# A nanobody against a winged helix-turn-helix regulator

## The starting interface

The starting design was a 118-residue nanobody modelled against a winged helix-turn-helix transcriptional regulator from Rhodocyclales, possibly one domain of it. All structures and effects reported here were computed, not measured. Numbering is sequential along each chain, not by an antibody scheme.

Target: MDKTFFALSHPTRRALLERLAGGDLTIGEAADGLGDSPSQITKHVRILESAGLVARRREGRTHRLRFNAGPIDEALGWLGRQRAFWDGRLDALADYLDGQDRRDG

Starting nanobody: QVQLVESGGGLVQPGGSLRLSCVASGFTSRYSVINWFRQAPGKEREFVAGVIWSNGETYYADSVKGRFTVSRDDAKNTVYLQMNSLKPEDTGVYYCKRYEVLRNESLWGQGTQVTVSS

Co-folded model of the target and the binder:
Amino acid sequence: MDKTFFALSHPTRRALLERLAGGDLTIGEAADGLGDSPSQITKHVRILESAGLVARRREGRTHRLRFNAGPIDEALGWLGRQRAFWDGRLDALADYLDGQDRRDG
Amino acid sequence: QVQLVESGGGLVQPGGSLRLSCVASGFTSRYSVINWFRQAPGKEREFVAGVIWSNGETYYADSVKGRFTVSRDDAKNTVYLQMNSLKPEDTGVYYCKRYEVLRNESLWGQGTQVTVSS
């Protein structure tokens, strides 16, 4: 859950996922035209993989990425039941949850 | 640009039924959450019911469980709220909200009035 929200909080990662929702792509294809450097894209892809939102498949020397919506469905189910979410966005919700931990903690 | 329009509100007697619709025009994705809210005069807006578009999972406020049902129609890009066994305390303006995860965008409809009175 926490990895999913963190992964979704960055606009580059959401753009990558939106492109992959249209079909499997190589890293280069998914990142084409985004403003991030190759090393930043690699880091973003690893974050998406760690959250289970992207799966990698090797085809010879090429790697293709696939979007896995399962973690999104789980996160949205939880979000839909939260009063704080009804006016918020994922980045605002991540900040709210961090504030709740510190206040409670 | 996506717009949401609620319809189906009206005046009904206690025990009656209504079906509300929330129609989205424009592009939407299956990775969205659609929630119904209501607001009675002088009260805060409160959650009523919702659905996750991609898998159809639904959830309800305790006050409406067993009486209200959310459903969706992919072809019409529409979410319905079936309200049965209506009570005077269900009176209010009903709003739909759609959150698009991959765009990080929320949209609200204008609302539709539901009045339950004898």

The nanobody sat mainly on helices. Its V33 (CDR1), I52 (CDR2) and V101 (CDR3) converged on target L76, while Y31 lay against target F67 and A69. In CDR2, S54 hydrogen-bonded to target D73, E57 formed a salt bridge with R81, and Y59 rested on G80 and R81. In CDR3, Y99 met target L90, L102 covered L17 and E18, R103 paired with E18, and N104 touched R14.

Each variant was built from and compared with the current lead, initially this design. Mutations always refer to the nanobody.

## Contacts across the three loops

The S32->D + Y99->L change was predicted to hurt binding severely. S32 in CDR1 had no stable partner, whereas Y99 had lain against target L90. The variant could not be placed reliably, and the effects of the new charge and the lost ring could not be separated.

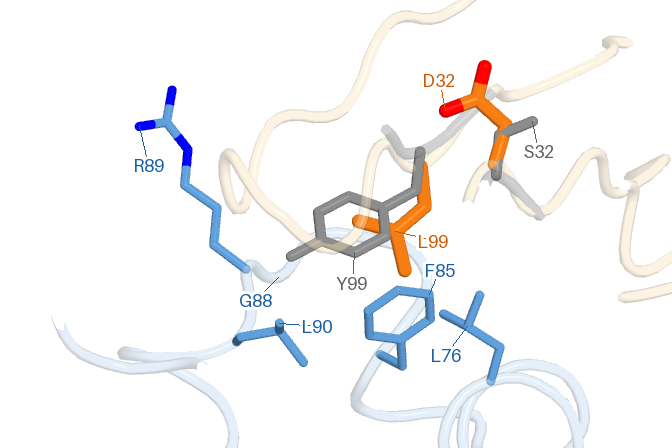
S32->D + Y99->L overlaid on the lead's pose near target L76, F85 and L90, with old side chains gray, new ones orange and target residues blue. Dashes in these pictures mark polar contacts in a single prediction; some don't hold up in repeat predictions, and the text doesn't count them.

In the presence of N55->Q, predicted binding appeared essentially unaffected. N55 in CDR2 had only grazed target D73. The longer glutamine lay against D73 and hydrogen-bonded to its backbone, but this brought no evident benefit, and N55 was kept.

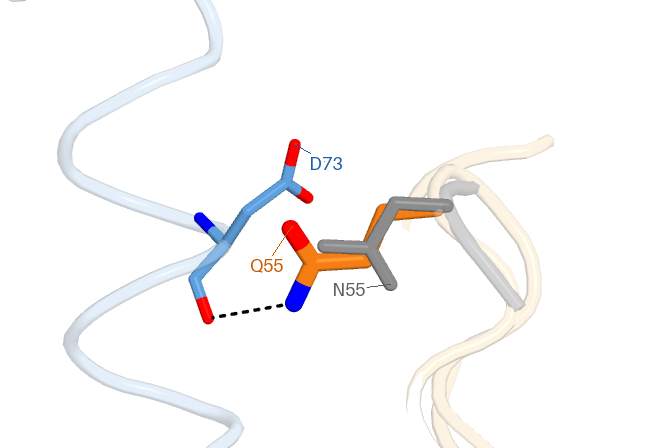
N55->Q beside target D73.

With Y99->L alone, the target was expected to find the nanobody a far looser partner. No credible complex emerged. Leucine is hydrophobic but lacks tyrosine's reach, flat ring and hydroxyl, so greasiness alone seemed insufficient beside target L90. This mutation could by itself account for the loss seen alongside S32->D.

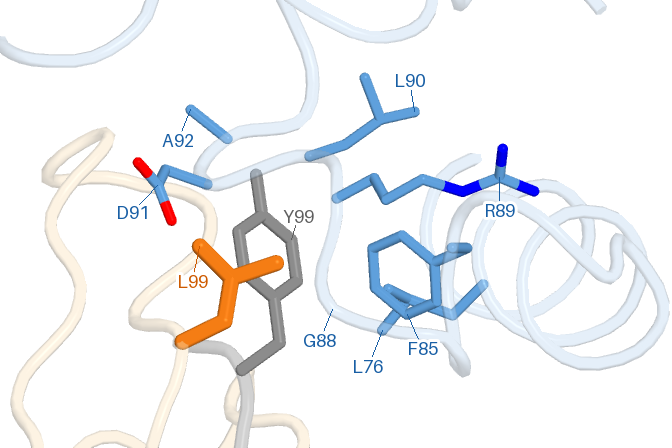
Y99->L near target F85 and L90.

Y31->G + Y99->K produced much weaker predicted binding. It removed the rings that had met target F67 and A69 on one side and L90 on the other, and left no dependable pose. Glycine offers no side chain and lysine brings a charge, so either could have been responsible.

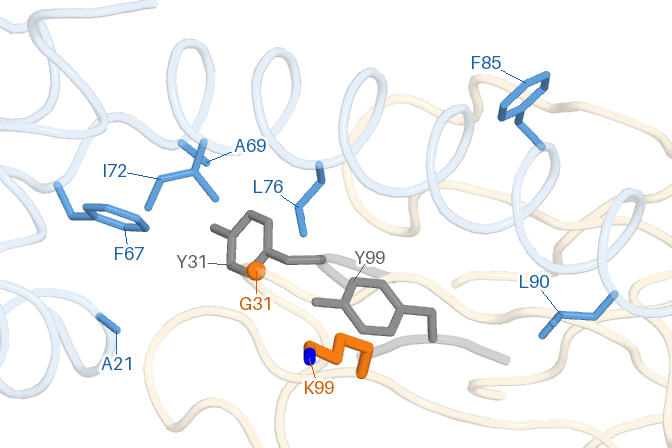
Y31->G + Y99->K near target F67, A69 and L90.

With N55->S + V101->Y, predicted binding went down sharply, and the nanobody's placement became uncertain. N55 had made little contact, whereas V101 had sat against target L76. Crowding by the bulky tyrosine was a plausible cause, though it was not isolated.

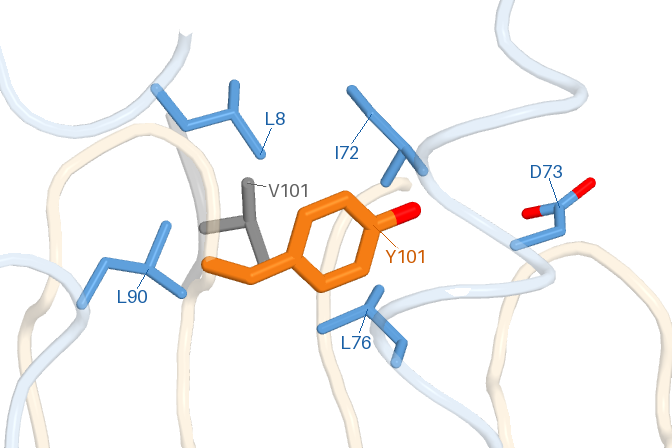
V101->Y overlaid on the lead's pose near target L8, I72 and L76.

## The surfaces around target L17 and L76

L102->F gave a likely better binder than the current lead. Phenylalanine kept leucine's contacts with target L17 and E18, reached A21 and F67, and made a backbone hydrogen bond to R14. Nanobody Y31 also gained target I72. The broad ring apparently filled this largely hydrophobic patch more completely, and the variant became the lead.

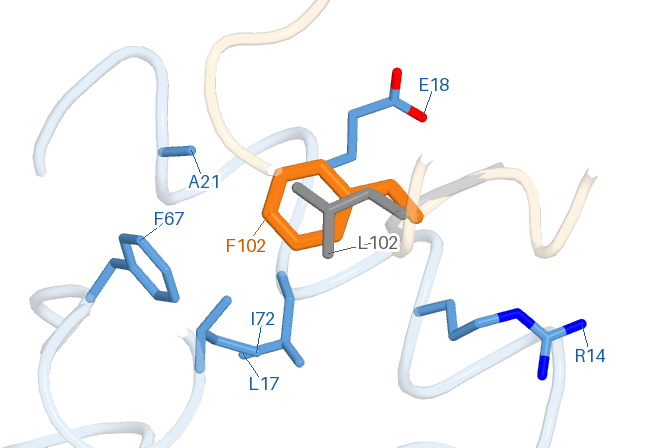
L102->F among target R14, L17, E18, A21 and F67.

The V33->I + S54->R change was predicted to help binding. Isoleucine extended valine's contact with target L76 to L79 and F85, and arginine replaced serine's hydrogen bond to target D73 with packing and a salt bridge. The pose shifted, and nanobody Y59 gained target W86. Fuller packing and charge pairing may both have contributed, and both mutations were carried forward.

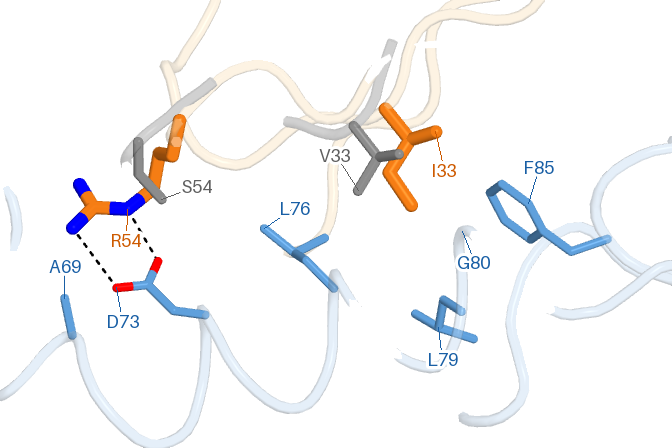
V33->I + S54->R beside target D73, L76, L79 and F85.

In the presence of S32->R + I33->V, predicted binding appeared greatly diminished. Serine had brushed target L76, but arginine found no lasting partner, and valine no longer reached L79. Nanobody R54 gained target A69, while Y59 lost W86 and Y99 lost F85. The interface seemed to loosen beyond the mutated sites, through either mutation or both.

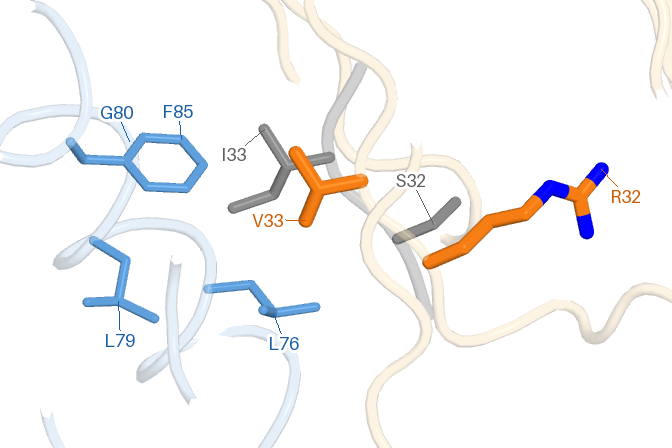
S32->R + I33->V near target L76, L79 and F85.

With V101->I + F102->V, the target was expected to find the nanobody a much looser partner, and no reliable pose was obtained. In the lead, V101 touched target L8 and F102 spanned L17, E18, A21 and F67. A valine probably could not cover that span, although the pair left the cause open.

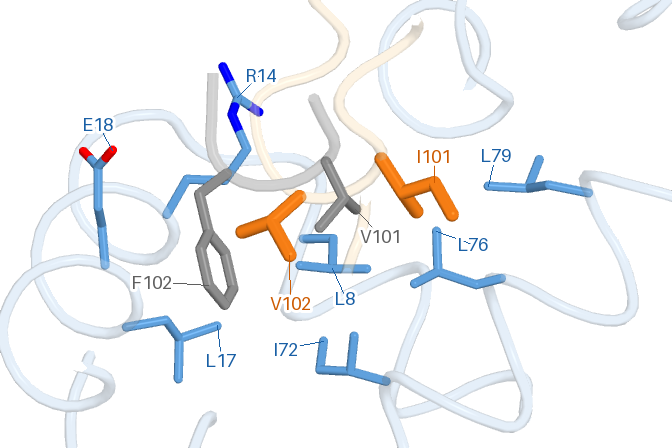
V101->I + F102->V overlaid on the lead's pose near target L8, L17 and E18.

F102->K produced far weaker predicted binding, again without a trustworthy pose. Lysine might have paired with target E18, but a flexible, charged chain was evidently a poor substitute for a ring against L17, A21 and F67.

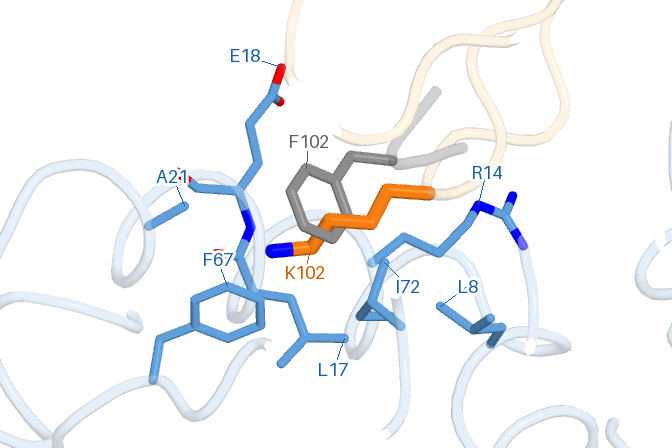
F102->K overlaid on the lead's pose near target L17, E18, A21 and F67.

## The CDR2 edge and the CDR3 tip

With Y59->W + V101->I, predicted binding went up. Tryptophan kept tyrosine's contacts with target G80, R81 and W86 but lost its hydrogen bond to the G77 backbone. Isoleucine added target L76 to valine's contact with L8, while nanobody Y31 lost target A69. Extra nonpolar surface at either site may have outweighed these losses. The pair entered the lead, which also suggested that F102->V had caused the earlier loss involving I101.

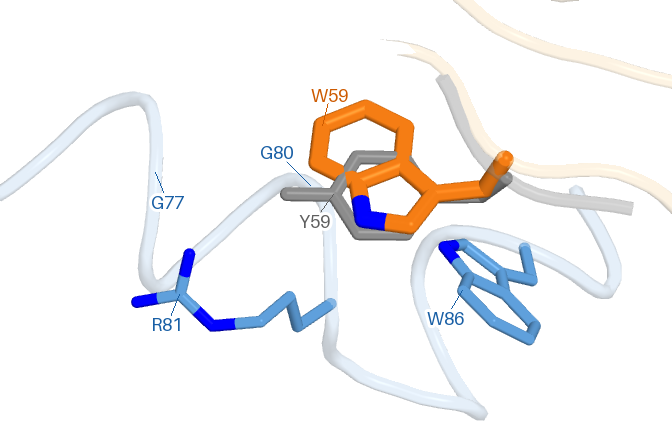
Y59->W beside target G77, G80, R81 and W86.

F102->G + R103->Q gave a likely far poorer binder than the current lead. It removed the ring then contacting target L17, E18, F67 and I72, along with the charge that paired with E18. No convincing pose remained, and either loss might have mattered.

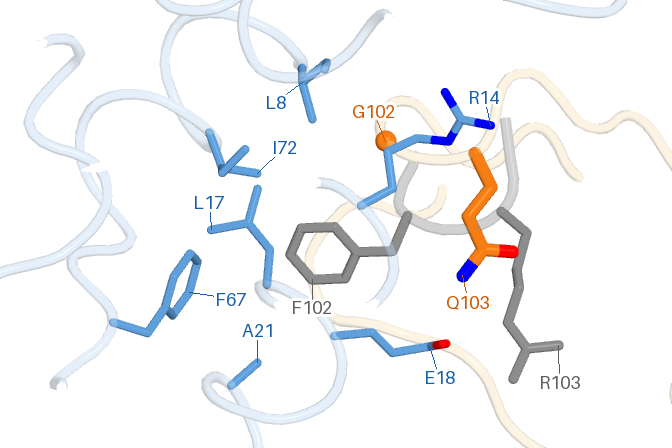
F102->G + R103->Q overlaid on the lead's pose near target L17, E18, F67 and I72.

The W59->Y + F102->L change was predicted to hurt binding. Tyrosine kept target G80 and W86 but not R81, and leucine kept L17 and E18 but not F67 or I72. Nanobody Y31 regained target A69, which apparently did not compensate for the smaller side chains.

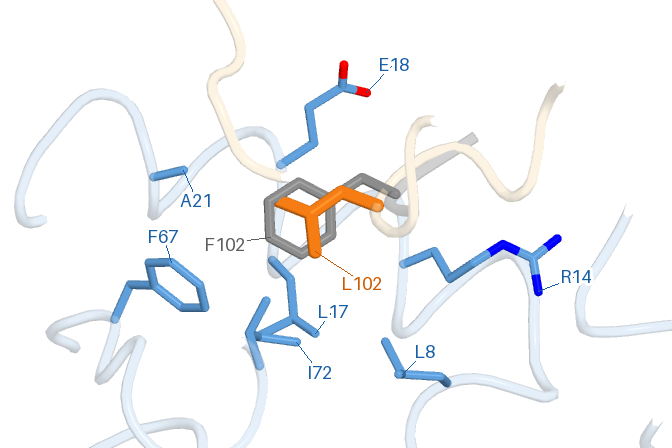
F102->L near target L17, E18, F67 and I72.

## CDR1 and CDR3 around target F67 and I72

In the presence of Y31->T + I101->L, predicted binding appeared strongly diminished. Tyrosine had covered target A21, F67 and I72, whereas threonine only skimmed I72 and L76. Leucine added I72 to its contacts, and nanobody F102 gained a backbone hydrogen bond to target R14, but R54 and R103 packed less against target D73 and E18. The missing ring was a plausible, unisolated cause.

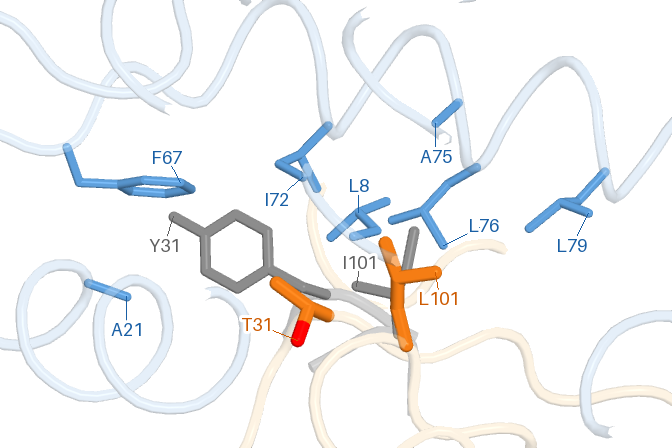
Y31->T + I101->L near target A21, F67, I72 and L76.

With I101->L + F102->I, the target was expected to find the nanobody a looser partner. Leucine added target I72, A75 and L79 to L8 and L76, and isoleucine touched the same residues as phenylalanine had. Elsewhere, nanobody Y31 lost target A21 and framework F37 lost target D87. Contacts at the mutated sites did not explain the decline.

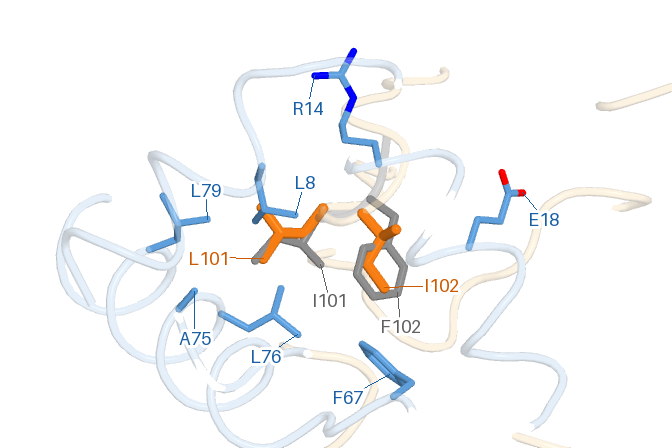
I101->L + F102->I near target L8, F67, A75 and L79.

S32->T + F102->L produced much weaker predicted binding and no dependable pose. Leucine had fitted at 102 in earlier complexes, so branching at 32, where serine scarcely reached target L76, may have added to the cost of losing the ring.

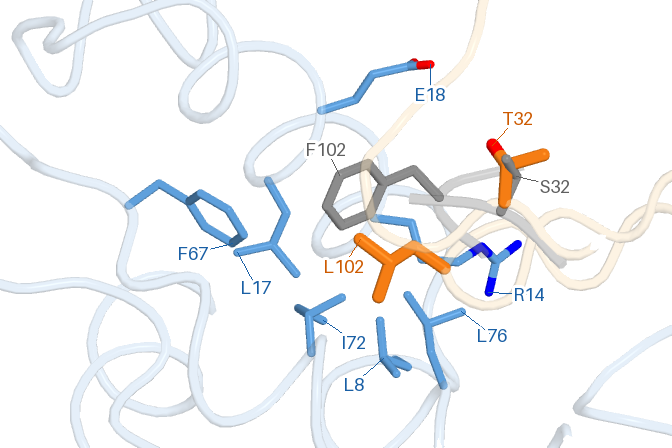
S32->T + F102->L overlaid on the lead's pose near target L17, F67 and L76.

With I33->V + F102->H, predicted binding fell steeply, and the complex could not be modelled with confidence. Valine shortened the side chain facing target L76, L79 and F85, while histidine offered a smaller, polar ring to L17, F67 and I72. Both changes plausibly weakened hydrophobic packing.

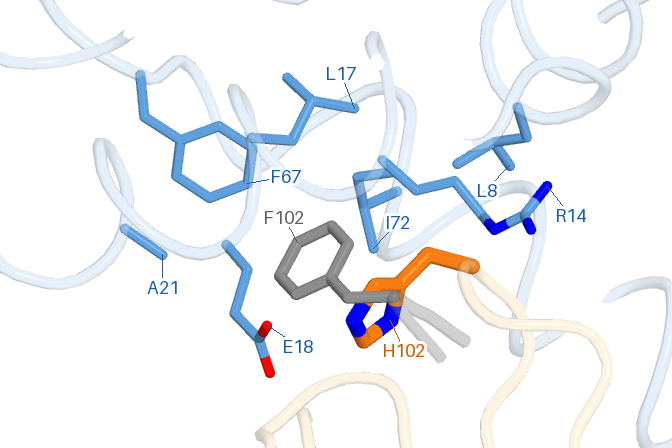
F102->H overlaid on the lead's pose near target L17, F67 and I72.

F102->L alone gave a likely poorer binder than the current lead. Leucine held target L17 but lost E18, F67 and I72, and nanobody Y31 traded target A21 for A69. This supported a role for the ring and could explain the decline with W59->Y, leaving tryptophan's own contribution unresolved. It was milder than the loss with S32->T included, implicating that threonine.

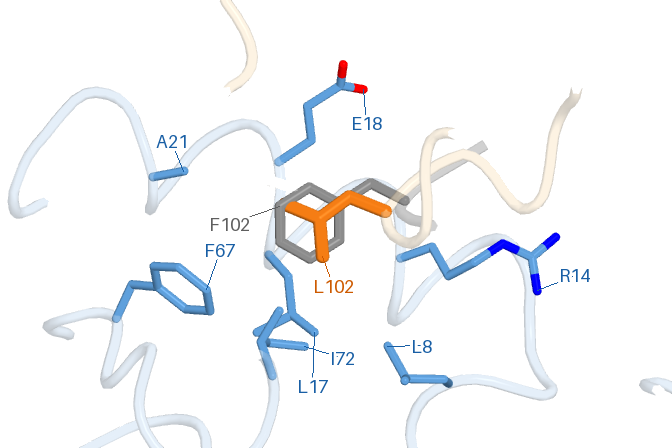
F102->L beside target L17, E18, F67 and I72.

## The interface as a whole

The best design carried V33->I + S54->R + Y59->W + V101->I + L102->F. It was predicted to bind far better than the start, with a confidently modelled interface.

Final nanobody: QVQLVESGGGLVQPGGSLRLSCVASGFTSRYSIINWFRQAPGKEREFVAGVIWRNGETWYADSVKGRFTVSRDDAKNTVYLQMNSLKPEDTGVYYCKRYEIFRNESLWGQGTQVTVSS

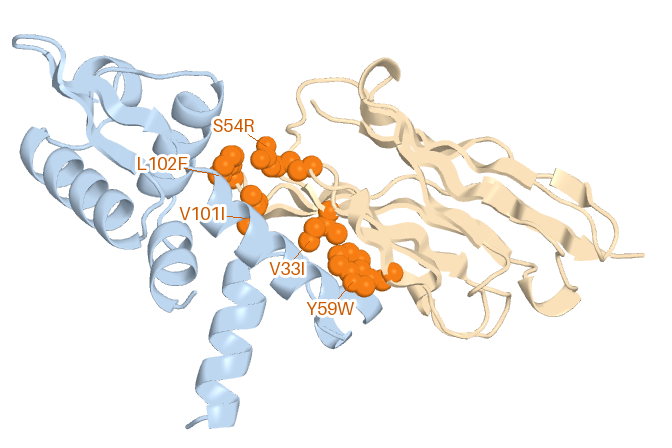
The final complex, with the target pale blue, the nanobody pale orange and side chains differing from the start as orange spheres.

The predictions favored broad hydrophobic coverage flanked by charge pairs. Single mutations gave the clearest support to nanobody F102, against target L17, E18, F67 and I72, and to Y99, which ended against target F85. Paired mutations suggested keeping aromatic Y31 on target A21, F67 and I72, isoleucines at 33 and 101 around target L76, and an aromatic at 59 over target G80, R81 and W86.

Nanobody R54, E57, K97 and R103 formed salt bridges with target D73, R81, D91 and E18, respectively, and framework F37 and F47 met target W86, although none was tested alone.

The predictions disfavored smaller or polar residues at nanobody position 102 and the loss of Y99. With less certainty, they also disfavored replacing Y31 or S32, shortening I33, and placing tyrosine or leucine at 101. Added contacts, as with Q55, did not by themselves imply better predicted binding.